The target was the YbaK/aminoacyl-tRNA synthetase-associated domain-containing protein.

Target sequence: MLRQKTQMKSFDYLKDKGIQFEAVYLKEVPRTAQDVERLFGCPLEQVLKTLLFIGEKNPILTVLSGDKKVSLKKLENLTGQKVLRMAKPNEVKELTGYPVGGVCPFAIDNDTIQKVIDEKVFTLENVNIGSGKAEIGIELASEDLKRIWDGKILNISE

Starting minibinder sequence: MKEKLKKLLEIIENGAIFFFVNGKVTIVYTDKNGKTKSITMPEDKFWDLVQLLMKEFGFDFESIYIQYELSQEAAEEAKQ

A model of the two together, with the target as the first chain:
């Protein structure tokens, strides 16, 4: 597994951390949740989504299973700030360096972002995270994801 | 306002296709009569409406983000 582009900072970050991962090249970009399951060939819950929110204090990057929704109430209570809105696409790019639909939760050169992952992610054996491109997934063990996670692990889903 | 937002939500959930070009979004959908329709609006206005959908109905717009990314990658491949 095999083929990876040398200029993808997400791959470089994971290699530097010594993480075994698999690049998953999709035949087409999924447009719906049903497309995600069909194209990845796995349950939607294993394909994580990475969403950026604009908080009143600082931006909040959230990671959770594809079949769950962010609870704004839990997120506000656990981060200690109001969530003003979901970030617009240009803000996602400006704040994270990644385009929307492909955000990788790692290799983000912006210390103002508070990173939060939903604790239910770690009940899974394997997960897929964003790579920086919507047509390429990164499959890795959830245990390895937990080991290198540099943010908070909280109950933020509903 | 909520009735108009509910209509937009129905359009999106019934398989609307989004094209993001030159600061505008065109939403292509099939109406209740089986006819193909389109709506074009400024991109900023569209994202404001999607924020309202999230607030009012808990709408998760991940699929729209994916279609946005597709539009941007196609545009970058077409130029230097």
């Amino acid at each position: 597994m095999l083929r990876q582009k040398t200029q993808m900072k997400s791959f470089d970050y994971l290699k530097d951390k010594g993480i075994q991962f698999e690049a998953v090249y999709l035949k087409e970009v999924p447009r719906t949740a049903q497309d995600v399951e069909r194209l990845f060939g796995c349950p939607l819950e294993q394909v994580l989504k990475t969403l950026l929110f604009i908080g009143e204090k600082n931006p909040i990057l959230t990671v959770l299973s594809g079949d769950k929704k962010v609870s704004l109430k839990k997120l506000e209570n656990l981060t200690g700030q109001k969530v003003l809105r979901m970030a617009k696409p240009n803000e996602v790019k400006e704040l994270t360096g990644y385009p929307v639909g492909g955000v990788c939760p790692f290799a983000i050169d912006n210390d103002t972002i508070q990173k939060v992952i939903d604790e239910k992610v770690f009940t899974l054996e394997n997960v897929n995270i964003g790579s920086g491109k919507a047509e390429i997934g990164i499959e890795l063990a959830s245990e390895d994801l937990k080991r290198i996670w540099d943010g908070k692990i909280l109950n933020i889903s509903e | 306002m909520k009735e108009k937002l509910k209509k937009l939500l129905e359009i999106i959930e019934n398989g609307a296709i989004f094209f993001f070009v030159n600061g505008k979004v065109t939403i292509v959908y099939t109406d209740k009569n089986g006819k193909t329709k389109s709506i074009t609006m400024p991109e900023d206005k569209f994202w404001d409406l999607v924020q309202l959908l999230m607030k009012e109905f808990g709408f998760d717009f991940e699929s729209i983000y994916i279609q946005y990314e597709l539009s941007q990658e196609a545009a970058e491949e077409a130029k230097q």

All structures and binding outcomes described here were predicted, with no experimental measurement behind them.

## Mutant 1: I66T/E69F

I66T/E69F, in binder helix 3, came out level in the prediction with the starting design, which remained the reference. The smaller threonine lay against target V29, whereas isoleucine had met P30. Phenylalanine kept the glutamate's contact with target P99 and also reached A134, but the rearranged packing brought no net advantage.

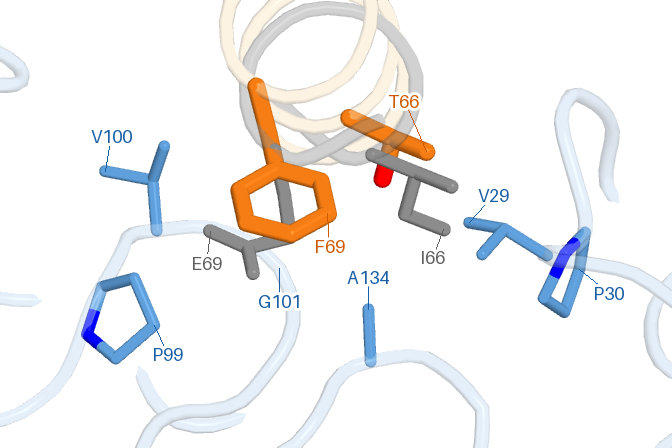
I66T/E69F with the old side chains in gray, the new in orange, and target residues including V29, P30, P99 and A134 in blue. These views use one predicted model apiece and draw its polar contacts as dashes; the description keeps to bonds found in a majority of the models.

## Mutant 2: I66M/E69K

I66M/E69K was predicted to leave binding essentially unchanged and was not kept. Methionine took over the contact with target P30, and lysine that with target P99. Tolerance of the charge reversal suggested that binder position 69 was using mainly the aliphatic part of its side chain.

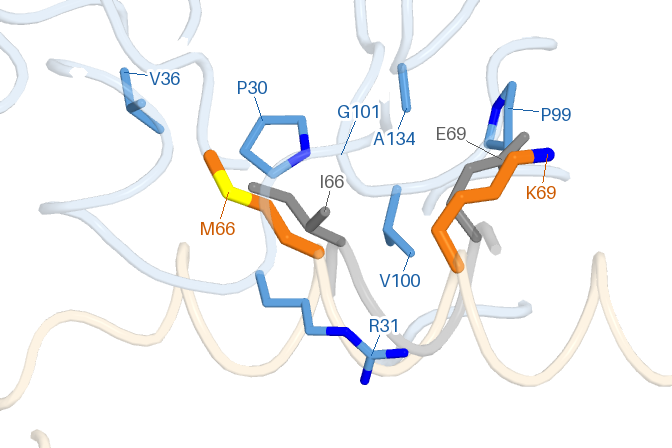
I66M/E69K beside target P30, R31, P99 and A134.

## Mutant 3: F61I/S63G/E73L

F61I/S63G/E73L roughly matched the reference in silico and was set aside. In the binder loop before helix 3, isoleucine met target M86 as phenylalanine had. Glycine gave up a marginal contact with target R31. Leucine removed a negative charge near target E135 but formed no lasting contact of its own.

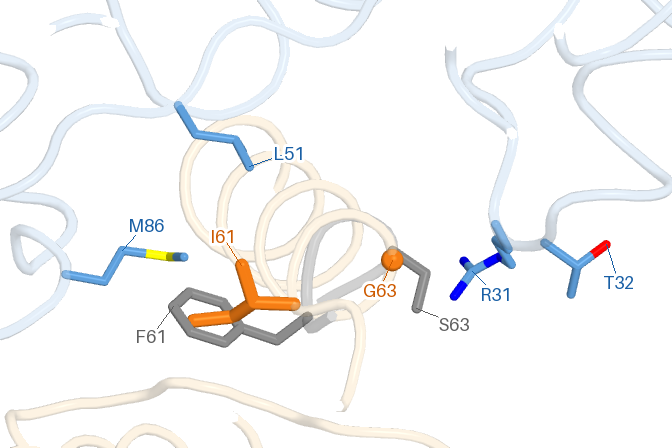
F61I and S63G with target R31, T32, L51 and M86.

## Mutant 4: F61P/E62D

F61P/E62D was predicted to improve binding and became the reference. Proline gave up the phenylalanine's packing against target M86 and only grazed K49, while the shorter acid exchanged faint contacts with target K49 and L51 for equally faint ones with V36 and V47.

The binder shifted as a whole, bringing its I17, D60 and Y65 against target R31, K49 and G101, respectively, although Y65 lost its hold on target A87 and P89. Proline may have favored this pose by restricting the backbone at the entrance to helix 3, but neither substitution was tested alone.

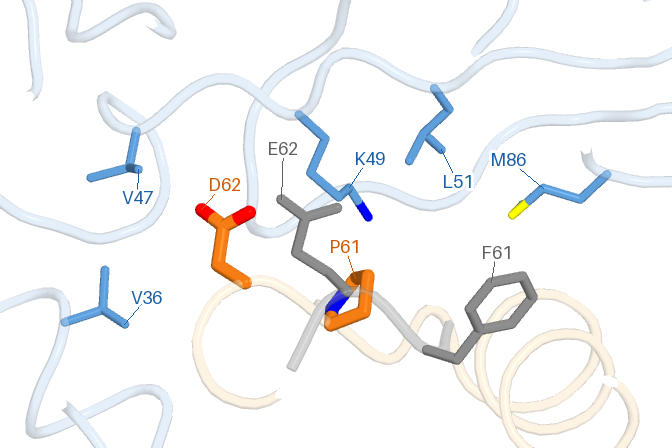
F61P/E62D near target V36, V47, K49, L51 and M86.

## Mutant 5: E69V/L70R

E69V/L70R came out far behind in the prediction and was discarded. In the reference, binder E69 rested on target P99 and A134, and binder L70 on target V29. The mutant could not be placed reliably, so its contacts were unknown. Since position 69 had accepted other side chains, the likelier cause was the charged arginine at a hydrophobic contact.

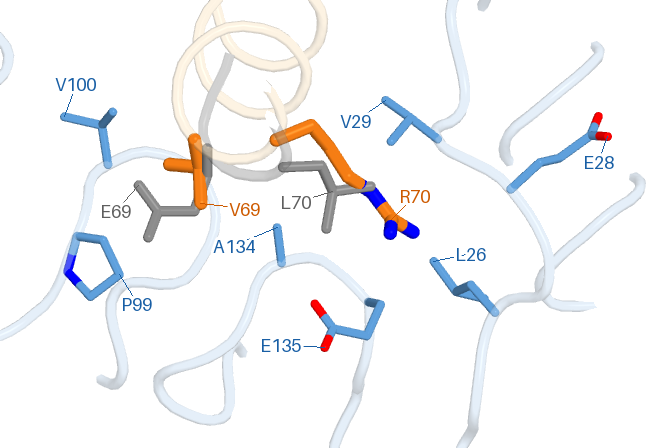
E69V/L70R with target V29, P99, A134 and E135.

## Mutant 6: S63D/Y68T

S63D/Y68T was predicted to destabilize the complex severely and was dropped. Binder S63 had fitted against target P30, R31 and T32, hydrogen-bonding to the R31 backbone, while binder Y68 had covered target P89 and V100. No dependable pose emerged for the mutant. A carboxylate may have suited the serine's close quarters poorly, and threonine probably lacked the ring's reach.

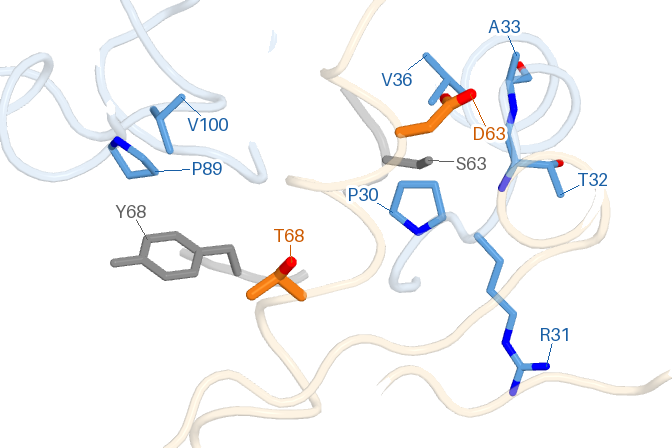
S63D/Y68T laid onto the reference pose, with target P30, R31, T32, P89 and V100.

## Mutant 7: M54F/D62E

M54F/D62E outperformed the reference in silico and replaced it. In binder helix 2, methionine had touched target L51 and M86; phenylalanine engaged F53, L72 and M86, a hydrophobic patch well suited to a broad, rigid ring. The restored glutamate merely brushed target G101. The ring was therefore the more plausible source of the gain, although its effect was not isolated.

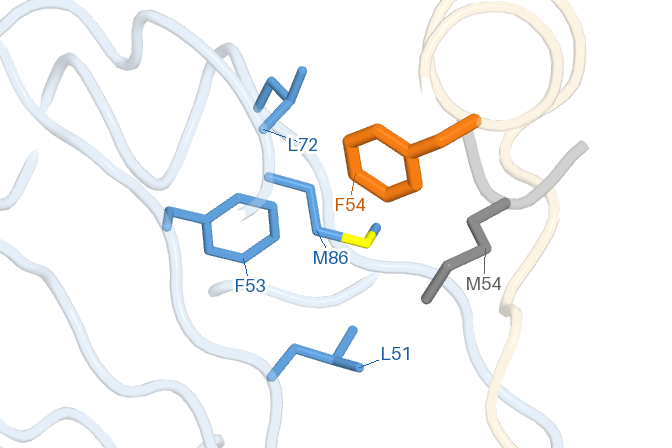
M54F among target L51, F53, L72 and M86.

## Mutant 8: Y65K/E69Q

Y65K/E69Q was about equal by the score, and the reference stood. Lysine preserved the tyrosine's contact with target V100, presumably through its methylene groups, and glutamine preserved the glutamate's contacts with target P99 and A134. Neither the ring nor the negative charge appeared essential in this background.

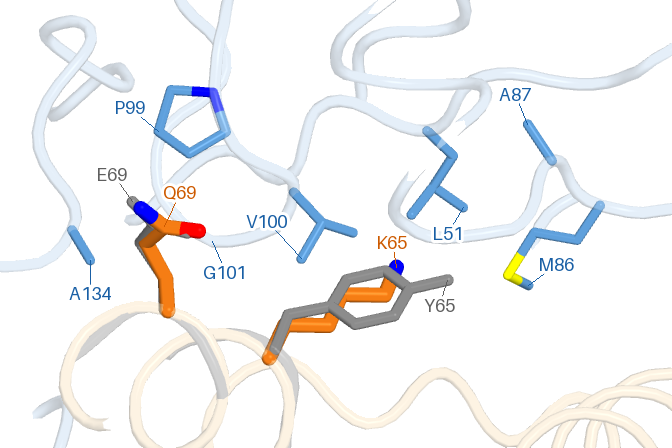
Y65K/E69Q beside target M86, P99, V100 and A134.

## Mutant 9: Q51N/E69D

Q51N/E69D was predicted to stabilize the complex, and both substitutions were carried forward. Each shortened a side chain by one methylene group. In helix 2, asparagine retained the hydrogen bond to the target M86 backbone while its packing moved from M86 to R85.

Aspartate kept the contacts with target P99 and A134, added V100, and hydrogen-bonded to the backbone of V100 and G101. A short carboxylate is a good partner for the amide groups of a loop, which may explain part of the gain. Helix 2 could also have contributed, as binder W47 met target K88 and binder K55 bonded to the target L84 backbone.

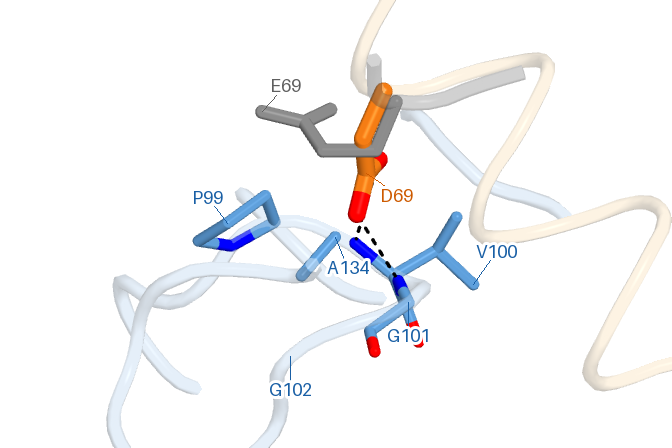
E69D with target P99, V100, G101, G102 and A134.

## Mutant 10: G58Y/Y65T

G58Y/Y65T was inferior by the score and was not retained. The binder's loop glycine had scarcely reached target K69, whereas tyrosine lay against both K69 and E158. Threonine still met target V100. The contacts did not explain the decline, though loss of glycine's backbone freedom or a β-branched residue in helix 3 might have been costly.

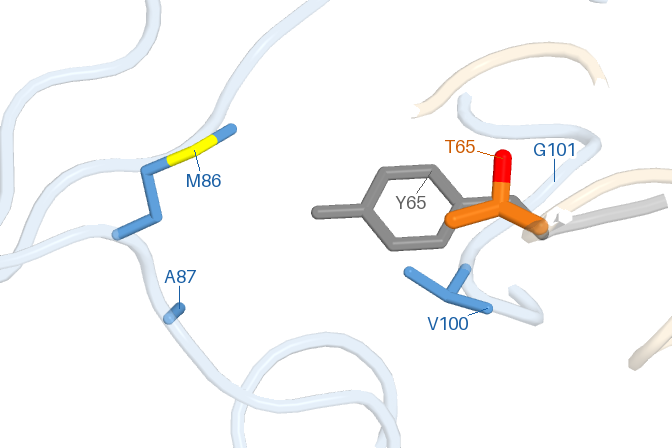
Y65T near target M86, A87, V100 and G101.

## Mutant 11: P61F/I66M

P61F/I66M made no appreciable difference to predicted binding, leaving the reference in place. Binder P61 had by now settled against target M86, and phenylalanine found no stable partner. Methionine added target V29 and G101 to the isoleucine's contacts with P30 and A134. The two effects may have cancelled, or proline may have mattered little in this background.

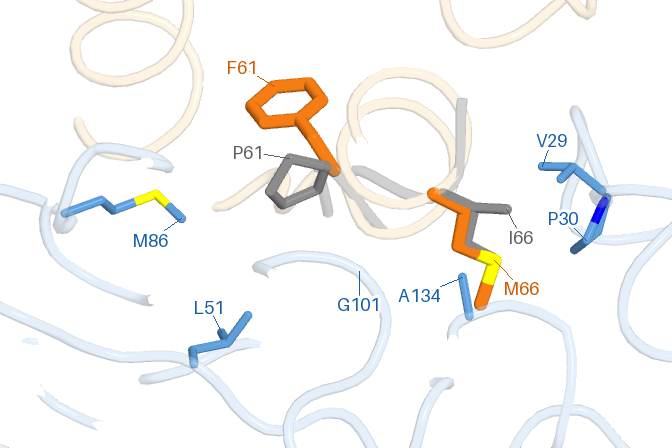
P61F/I66M with target V29, P30, M86, G101 and A134.

## Mutant 12: F18I/L70A/E73R

F18I/L70A/E73R underperformed in silico and was discarded. Position 18, in the binder's first strand, made no persistent target contact with either side chain. Arginine turned a like-charge approach to target E135 into a salt bridge, but alanine nearly lost the leucine's contact with target V29, and binder D69 parted from target V100. These losses probably outweighed the new charge pairing.

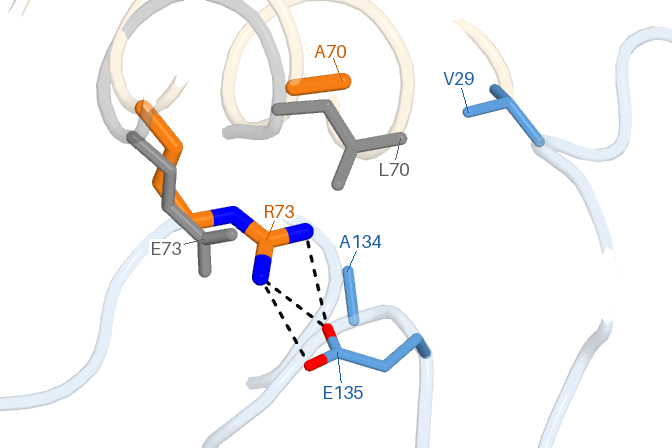
L70A and E73R beside target V29, A134 and E135.

## Mutant 13: G15T/L70R

G15T/L70R was predicted to impair binding greatly and was rejected. Threonine lost the hydrogen bond between the binder's loop backbone and target R31. Arginine still touched target V29 and even paired with E135, yet binder D69 again separated from target V100. Every mutant lacking binder L70 had fallen behind, which suggested a preference for leucine there, although each carried other substitutions.

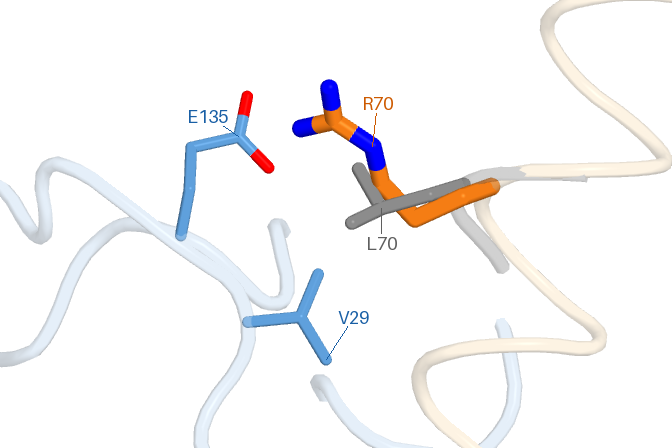
L70R with target V29 and E135.

## Mutant 14: F18I/I66L/E73R

F18I/I66L/E73R came out ahead in the prediction and became the reference. Where binder I66 had met target P30 and A134, leucine spread across P30, R31, T32 and G101. Arginine formed a salt bridge with target E135 and leaned on V29, while binder I18 had no steady partner on the target.

Mutant 12 had carried the same F18I/E73R pair, so the difference between them lay in keeping L70, introducing L66, or both. Leucine branches farther from the backbone than isoleucine, which may have suited both the helix and the target loop.

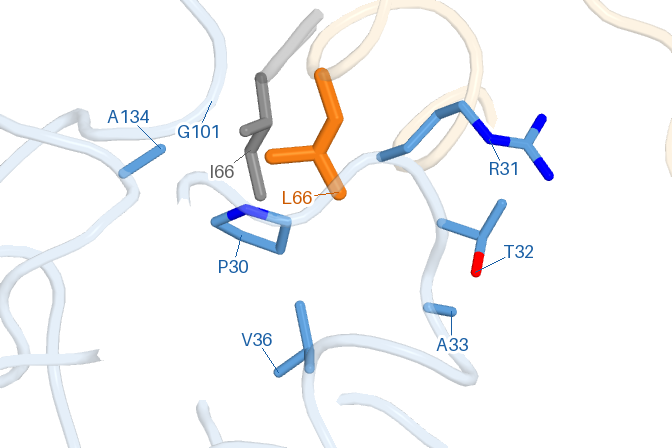
I66L among target P30, R31, T32, G101 and A134.

## Mutant 15: F54P/D69Y

F54P/D69Y was predicted to destabilize the complex and was not adopted. Proline kept only target M86 of the phenylalanine's three partners and, lacking an amide hydrogen, probably disturbed helix 2. Binder D69 made only glancing contacts in this reference, whereas tyrosine reached target V29, P99, K133 and A134 and hydrogen-bonded to E135 and the A134 backbone. These additions apparently could not offset the loss at the hydrophobic patch.

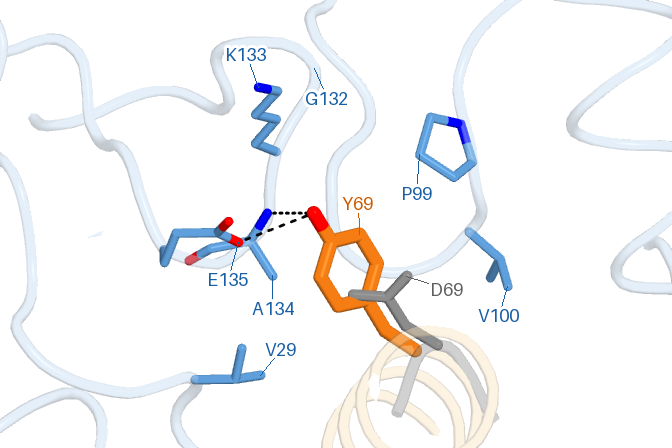
D69Y with target V29, P99, K133, A134 and E135.

## Mutant 16: S63Y/Q67H

S63Y/Q67H was far inferior by the score, and the reference was retained. Tyrosine exchanged the serine's hydrogen bond to the target A33 backbone for packing against R31, T32, A33 and V36. Histidine met target R31 as glutamine had. Binder V50, Y65 and L66 lost contact with target M86, L51 and R31, respectively, suggesting that the bulky tyrosine had unseated other parts of the interface.

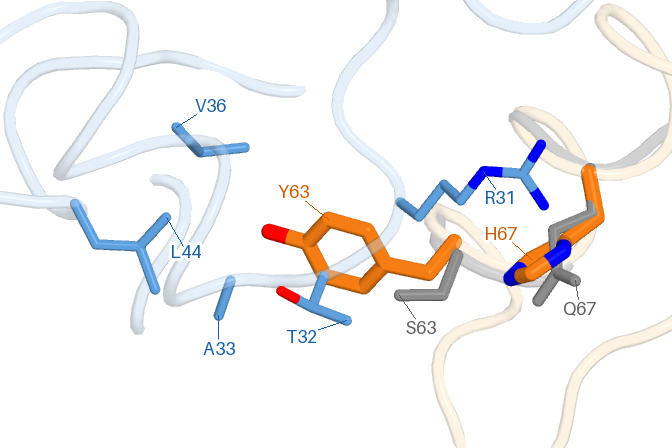
S63Y/Q67H beside target R31, T32, A33 and V36.

## The resulting design

Mutant 14 was the best design overall and far outperformed the starting design in silico. It carried F18I/Q51N/M54F/F61P/I66L/E69D/E73R, position 62 having returned to glutamate.

Final sequence: MKEKLKKLLEIIENGAIIFFVNGKVTIVYTDKNGKTKSITMPEDKFWDLVNLLFKEFGFDPESIYLQYDLSQRAAEEAKQ

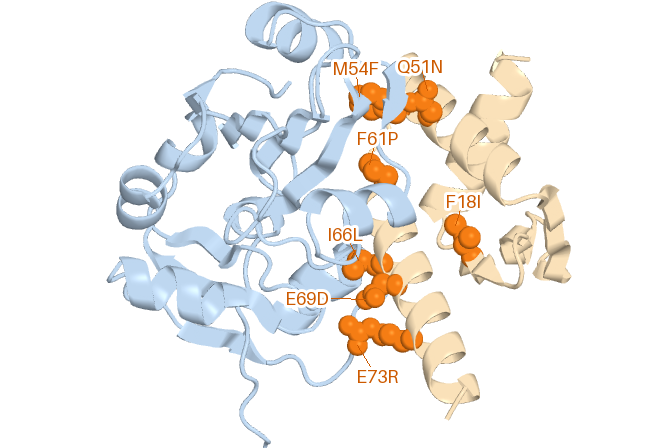
The whole final complex, with the target in pale blue, the binder in pale orange and the side chains that differ from the start as orange spheres.

## What the predictions favored

In binder helix 2, the predictions favored an aromatic side chain at position 54 against target F53, L72 and M86, with binder V50 and the loop residue P61 also covering M86. Around this patch, binder N51 and K55 hydrogen-bonded to the target backbone, and binder W47 lay on target K88 and P89. The binder's acidic D44 and D60 paired with target K88 and K49.

In helix 3, they favored a small, neutral hydrogen-bonding residue at 63 and leucines at 66 and 70 against the target loop from V29 to T32. Tyrosines at 65 and 68 covered target P89 and V100, although lysine was tolerated at 65. Aspartate at 69 and arginine at 73, opposite target E135, each accompanied a gain, but position 69 accepted varied chemistry.

The substitutions to avoid, all inferred from combined mutants, were bulk or negative charge at binder position 63, alanine or arginine at 70, proline at 54, threonine at 65 or 68, and replacement of the loop glycines at 15 and 58. Extra contacts did not improve predicted binding when they came at the expense of binder F54, S63 or L70.